Biochemist: The target is a phage tail protein: MTIQLGTTLRNALLDQIETTAGTAPKVQIRSGAQPANCAAADSGTLLAEITLDADWASAASAGVKTFTGLPKSAVASGTGTAAHYRFKDSAGTVTHMQGTVTATGGGGDMTIDNTSVASGQTVQITSWTITAPGA

The starting binder is this nanobody, numbered sequentially along its chain: EVQLVESGGGLVQAGGSLGLSCSASGLTSEILSSGWYRQAPGKQREFVARIHSSGSTLYADTVKGRFTISRDNAKNTVYLQMNSLKPEDTAVYYCSSEDSGGTRYWGQGTLVTVSS

Here is the predicted structure of the unmutated complex.
């Protein structure tokens, strides 16, 4: 059985990400493979933590949620190869979303300027969108 | 020309309530999201609340539980009900809306002063 969702509903589901995660969420850039799910403990080395703006995304349109205020940067606290992100509430305690990280053009769920990260260097998120499933 | 006009600002005592409204005119595209920002003297403009056309809402932590954003689709008007007001809520409140083409519009602002 395959469930399809109309565009209005897909946009509504995407907009709930903001309501649920709240303002100024944190994005952790980490090395290694992402955990099996968002409830699992963090994995890999924390390379950088980027705090997004208080109002950090556009309204969803055509089944796509676009994160705004990009590019957004933080200074790396670790050294390693960036491979996944964990998106958390502003307190950093609940992981609401996770996905792959690549350099621009690498096909990841999120892109950053350079996946080879050294402590003390600037890490910059360059683009990030989410497409609702079920089209 | 799209214009957003805020109204309802004024002077109110701490602990009181005030309702703001924002009327939109000249719209040529669907409004997907509307919200409120505020700027106190000497401070950066800060986010207060946003409501999407879907009905989903988002509030800044400093106002959550005290402020309620709502929308009247028939009147193209967005509202901000402010309860339990504190002196630190004193600011110029700006309305903002985002249309389906990605254009964001701003109102001129309305002053809210909360006295102790």
């Amino acid at each position: 059985m395959t469930i399809q969702l109309g565009t209005t509903l897909r946009n509504a589901l995407l907009d709930q990400i903001e309501t649920t995660a709240g303002t100024a969420p944190k994005v952790q850039i980490r090395s290694g493979a992402q955990p099996a799910n968002c409830a699992a403990a963090d994995s890999g080395t924390l390379l950088a933590e980027i705090t997004l703006d208080a109002d950090w995304a556009s309204a969803a349109s055509a089944g796509v949620k676009t994160f705004t205020g990009l590019p957004k940067s933080a200074v790396a606290s670790g050294t390693g190869t960036a491979a996944h992100y964990r998106f958390k509430d502003s307190a950093g305690t609940v992981t609401h979303m996770q996905g792959t990280v690549t350099a621009t053009g690498g096909g990841g769920d999120m892109t950053i300027d350079n996946t080879s990260v050294a402590s003390g260097q600037t890490v910059q998120i360059t683009s990030w969108t989410i497409t609702a499933p079920g089209a | 020309e799209v214009q957003l006009v805020e109204s309802g600002g004024g002077l109110v005592q701490a602990g009181g309530s005030l309702g703001l409204s924002c009327s939109a005119s000249g719209l040529t595209s669907e409004i997907l999201s509307s919200g409120w920002y505020r700027q106190a003297p000497g401070k950066q403009r800060e986010f207060v609340a946003r409501i999407h056309s879907s009905g989903s809402t988002l509030y800044a932590d400093t106002v959550k539980g005290r402020f309620t954003i709502s929308r009247d689709n028939a009147k193209n008007t967005v509202y901000l009900q402010m309860n339990s007001l504190k002196p630190e809520d004193t600011a110029v409140y700006y309305c903002s809306s985002e249309d389906s083409g990605g254009t964001r519009y701003w109102g001129q602002g309305t002053l809210v002063t909360v006295s102790s």

Structural biologist: All the structures and binding outcomes here are computed predictions, and none has been measured.

Biochemist: In the first trial, does S33N+R50L+Y59F hold the target more firmly than the starting design?

Structural biologist: No, less firmly, the prediction says. The binder's R50, in CDR2, forms salt bridges with target E18 and D55 and a hydrogen bond to the A57 backbone. Leucine can do neither and only grazes E18. In CDR1, N33 now rests against target A59, while binder position 59 skims target T23 with either ring. Losing the arginine is the likeliest cause, though the changes come together. The start remains the working design.

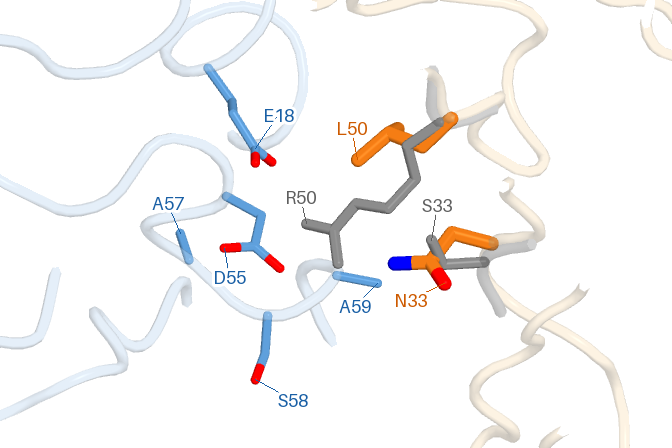
R50L and S33N near target E18, D55 and A59, with old side chains gray, new ones orange and target residues blue. Only one of the repeated predictions is pictured each time, with dashes for its possible hydrogen bonds; only those that persist from model to model count as bonds in the text.

Biochemist: Does S53D+S56K make this binder stickier?

Structural biologist: Yes, it is predicted to be stickier, and both changes enter the working design. In CDR2, K56 keeps the serine's hydrogen bond to target Q16, and its longer chain lies against Q16 as well as D15. The neighbouring binder S54 also settles against D15. Position 53 had no stable contact, and its new aspartate sits near the like charge of target D15. That makes lysine the more plausible contributor, but neither change is tested alone.

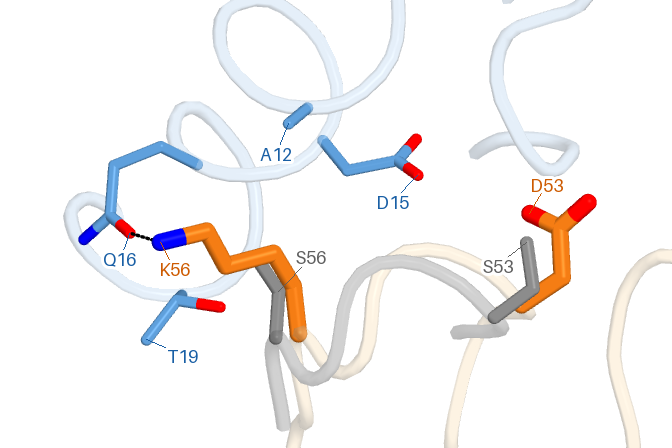
S56K and S53D beside target A12, D15, Q16 and T19.

Biochemist: How does S54E look for binding?

Structural biologist: Poor; predicted binding deteriorates sharply. Binder S54 sits against A12 and D15 on a target helix and hydrogen-bonds to D15. Glutamate still touches both, but replaces that bond with a negative charge beside another. Binder K56 also loses its bond to target Q16, so repulsion may unsettle the loop. Serine stays.

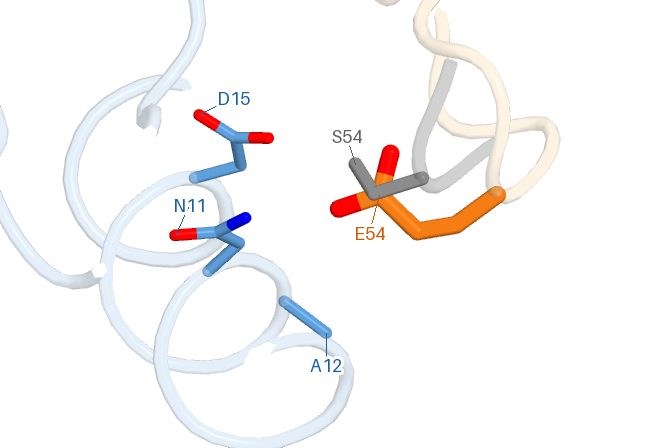
S54E with target N11, A12 and D15.

Biochemist: What's the verdict on S33K?

Structural biologist: Unfavourable, with much weaker binding predicted. Serine only brushes target A59, whereas lysine gains a salt bridge to D55 and a hydrogen bond to the A57 backbone. But those are already partners of binder R50, which loses its A57 bond and, along with the framework's Y37, its packing on D55. I infer that the lysine competes for an occupied site, so I leave it out.

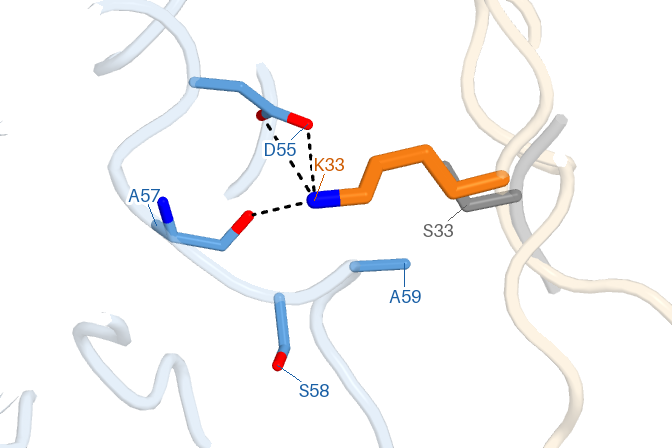
S33K with target D55, A57, S58 and A59.

Biochemist: Claim: the H52F+K56V+L58Q variant and the working design bind about equally. True or false?

Structural biologist: False; the variant is predicted to bind far worse and is dropped. In the working design, H52 lies against target D15 and A59 and hydrogen-bonds to E18, K56 bonds to Q16, and L58 covers G22 and T23. The replacements cannot make those hydrogen bonds, and glutamine puts a polar group where leucine packs. No reliable complex emerges, so I can't apportion blame among these CDR2 changes.

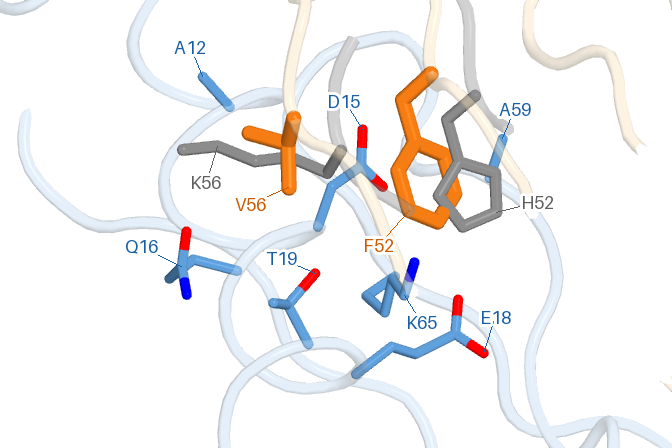
H52F and K56V near target D15, Q16, E18 and A59.

Biochemist: Tell me if R50Y compromises binding.

Structural biologist: Yes, severely in the prediction, so arginine stays. The variant has no trustworthy placement on the target. Tyrosine can donate a hydrogen bond, but like the earlier leucine it lacks a charge to pair with target E18 and D55. This acidic patch seems to need a long, positive side chain at binder position 50.

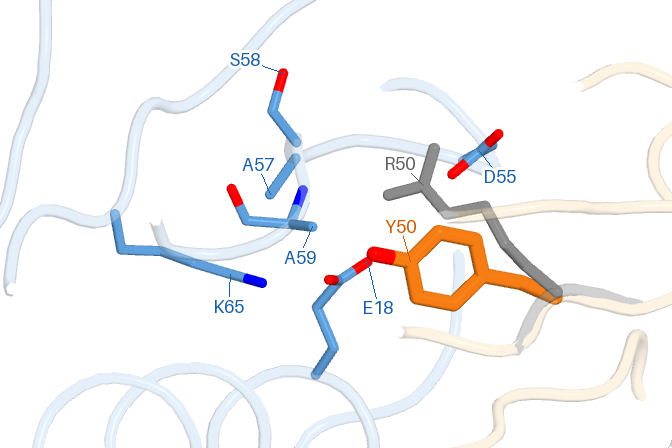
R50Y, with the variant laid onto the earlier design's pose, near target E18, D55, A57 and K65.

Biochemist: I'm curious whether E98R leaves the target bound more firmly than the working design does.

Structural biologist: No, far less firmly, as modelled. Binder E98, in CDR3, hydrogen-bonds to target S58, and with arginine the binding arrangement becomes uncertain. A longer side chain of opposite charge may fit poorly against that target loop, although one lost bond hardly explains so large a drop. Glutamate stays.

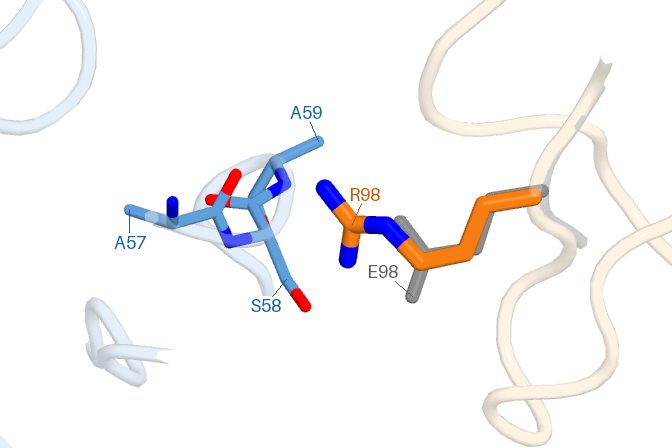
E98R, with the variant laid onto the earlier design's pose, beside target A57, S58 and A59.

Biochemist: Does L32K make the binder stickier?

Structural biologist: Yes, stickier by prediction, and it joins the working design. This CDR1 position is at the rim: leucine grazes target A59 and S61, and lysine grazes A59 and A60. Binder H52 also gains packing against target E18. Lysine may suit a partly exposed spot better, but it forms no salt bridge, and the contacts explain little of the gain.

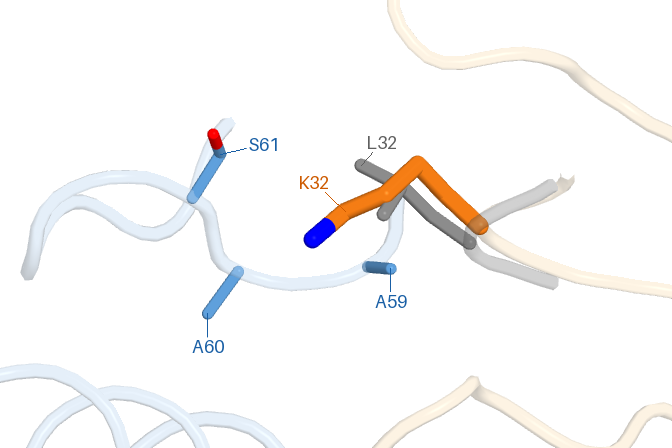
L32K beside target A59, A60 and S61.

Biochemist: How does D53H+S54A+K56V look?

Structural biologist: Poor, with a large predicted loss, so none is kept. H53 removes the like charge near target D15 but finds no steady partner. A54 keeps touching target A12 while giving up the bond to D15. V56 still lies against D15 and Q16, without bonding to Q16 or reaching A12 as lysine now does. Binder L58 also comes away from target G22 and T23. Together, these suggest that nonpolar contact cannot replace the hydrogen bonds along this helix.

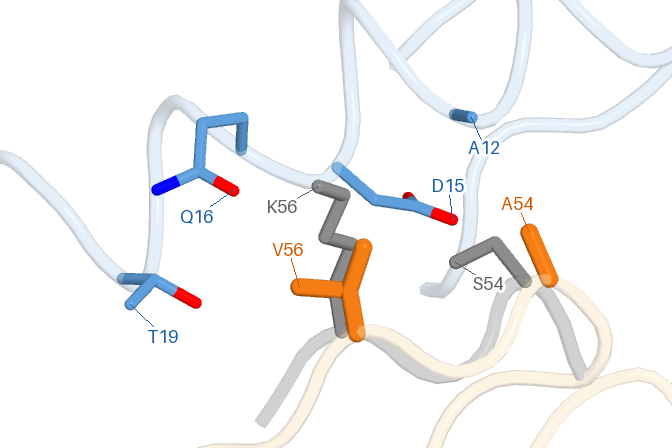
K56V and S54A against target A12, D15, Q16 and T19.

Biochemist: And the verdict on K56N?

Structural biologist: Unfavourable: computed binding is far weaker, and lysine stays. Asparagine hydrogen-bonds to target T19 and the D15 backbone, but abandons A12 and Q16. Binder R50 gains a salt bridge to target E18 while losing its A57 bond, and binder S54 loses packing on D15. Polarity alone seems insufficient here; lysine's reach along the helix, and perhaps its charge, appears to matter.

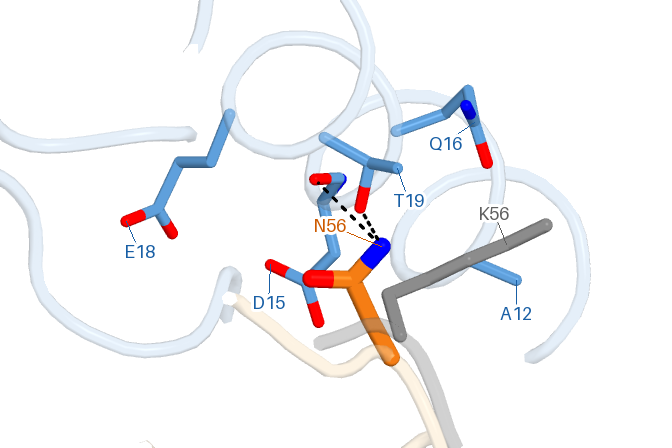
K56N with target A12, D15, Q16 and T19.

Biochemist: Claim: T57S+E98D+R104Y binds about as well as the working design. True or false?

Structural biologist: True, about equally in the prediction, so the working design stands. Binder position 57 bonds to target T19 through its backbone, which serine preserves. In CDR3, E98 by now only skims target S58, and the shorter aspartate has no steady contact. Y104 gives up arginine's salt bridge to target D55 and just brushes S58, while binder K32 settles against target A59. That salt bridge looks dispensable, at least in this combination.

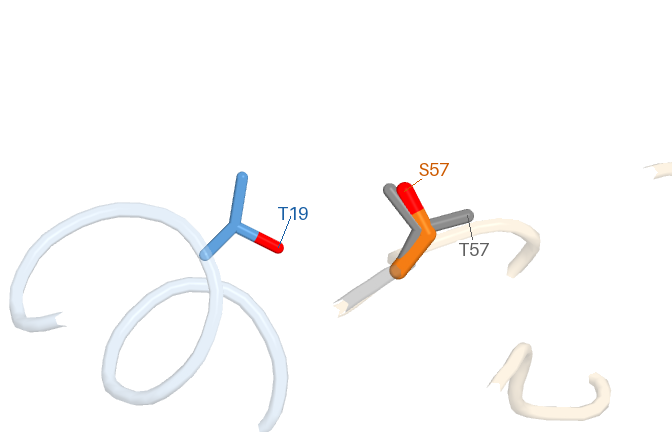
T57S beside target T19.

Biochemist: Tell me whether S33W compromises binding.

Structural biologist: Yes, predicted binding is badly compromised, and the change is discarded. Where serine lightly touches target A59, tryptophan yields no dependable complex. As with lysine, I suspect a large side chain here intrudes on the contacts of neighbouring binder residues.

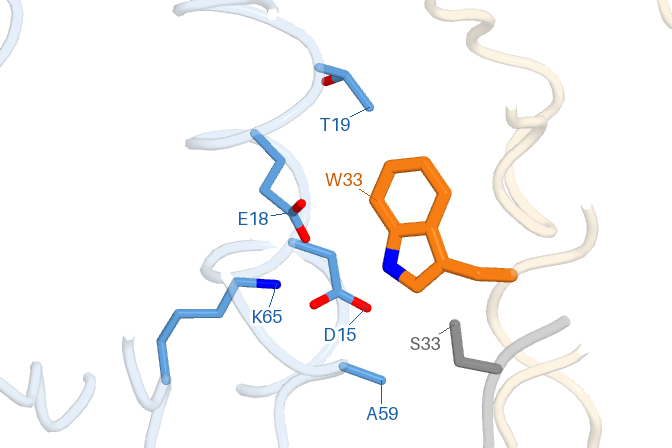
S33W near target D15, E18, A59 and K65.

Biochemist: Would S33R+K56T leave the target more firmly bound?

Structural biologist: No, it is expected to be held far less firmly, so neither is kept. The model cannot place this variant with confidence. Arginine adds bulk where serine grazes target A59, and threonine probably lacks lysine's reach across target A12, D15 and Q16. Both positions have suffered from single changes, so either could be responsible.

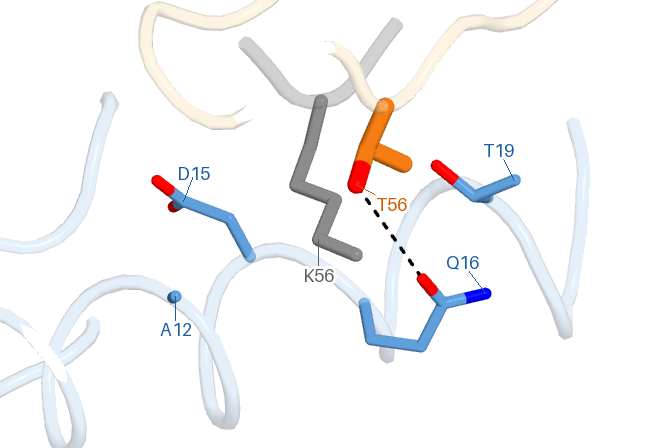
K56T near target A12, D15, Q16 and T19.

Biochemist: Does S54Y make it stickier?

Structural biologist: No, much less sticky in the prediction, with no convincing bound structure. Tyrosine retains a hydroxyl, but at the far end of a large ring. It probably cannot reproduce serine's close bond to target D15 while fitting against A12. Serine remains.

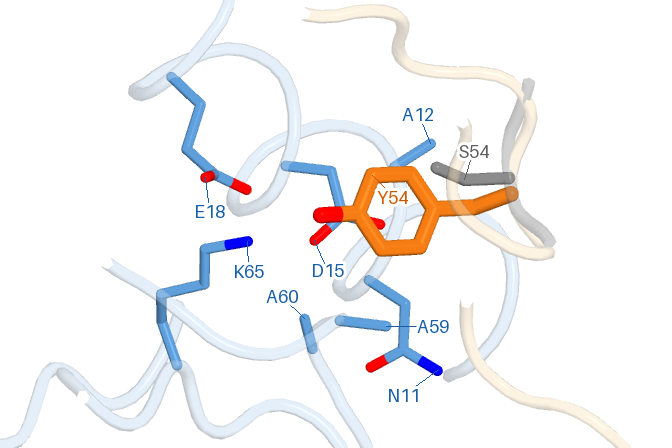
S54Y, with the variant laid onto the earlier design's pose, near target N11, A12, D15 and E18.

Biochemist: How does S54I look for binding?

Structural biologist: Poor; modelled binding falls steeply, the pose is again uncertain, and I set it aside. Isoleucine might suit target A12, but offers D15 no hydrogen bond. Taken with glutamate, alanine and tyrosine, this suggests the position needs both small size and a hydrogen-bond donor.

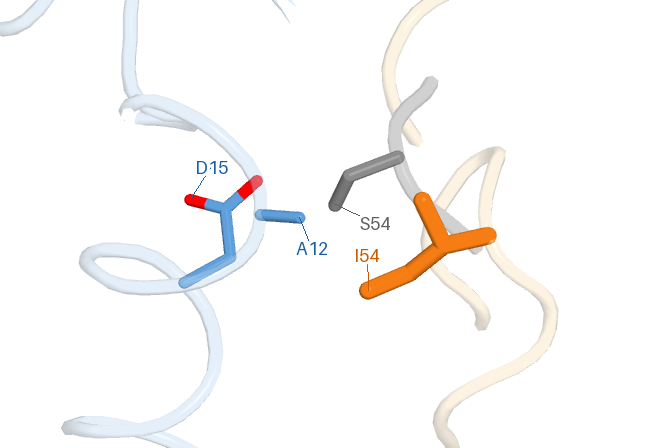
S54I beside target A12 and D15.

Biochemist: What's the verdict on S29L+Y59F+R104N?

Structural biologist: Favourable: predicted binding improves, and all three enter the working design. Position 29, in CDR1, has no stable target contact before or after, and F59 grazes target T23 just as tyrosine does. N104 gives up the salt bridge to target D55, and binder R50 loses its bond to the A57 backbone. The contacts don't explain the improvement, and no single change can take the credit.

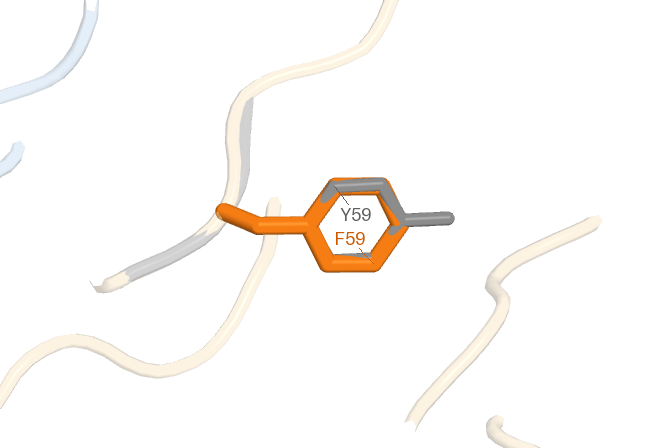
Y59F, with no target residue close enough to be drawn.

Biochemist: Which design is best overall?

Structural biologist: That one, carrying S29L+L32K+S53D+S56K+Y59F+R104N. It has a confidently modelled interface and is predicted to bind far better than the start.

Its sequence is: EVQLVESGGGLVQAGGSLGLSCSASGLTLEIKSSGWYRQAPGKQREFVARIHDSGKTLFADTVKGRFTISRDNAKNTVYLQMNSLKPEDTAVYYCSSEDSGGTNYWGQGTLVTVSS

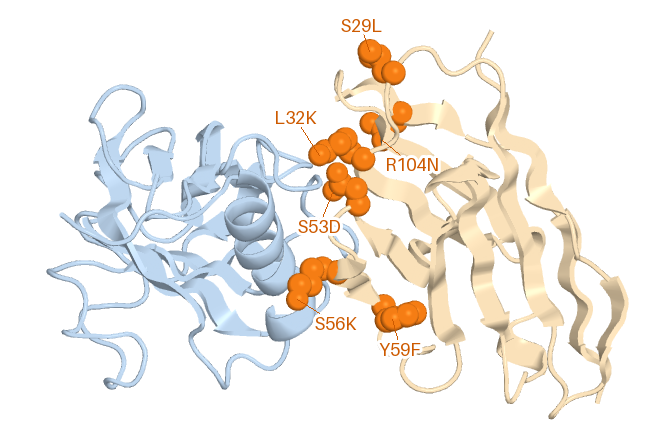
The whole final complex, with the target pale blue, the binder pale orange and side chains that differ from the start as orange spheres.

Biochemist: So what does this target want from a binder?

Structural biologist: The predictions favour an interface carried mainly by CDR2. Along the target helix, they favour a small hydrogen-bond donor, serine, at binder position 54 for D15, and a long lysine at 56 spanning A12, D15 and Q16. Binder H52 bonds to target E18, the backbone of 57 bonds to T19, and a nonpolar L58 covers G22 and T23, though none of those three is tested alone. Target D55 is best met by arginine at binder position 50, supported by the framework's Y37 and F47. At the rim, lysine is preferred to leucine at 32, and the salt bridge from 104 is expendable.

They argue against large side chains at binder position 33, acidic or bulky ones at 54, shortening K56, removing the charge at 50, and arginine at 98. A new salt bridge or hydrogen bond is not expected to help if it displaces contacts already holding the target.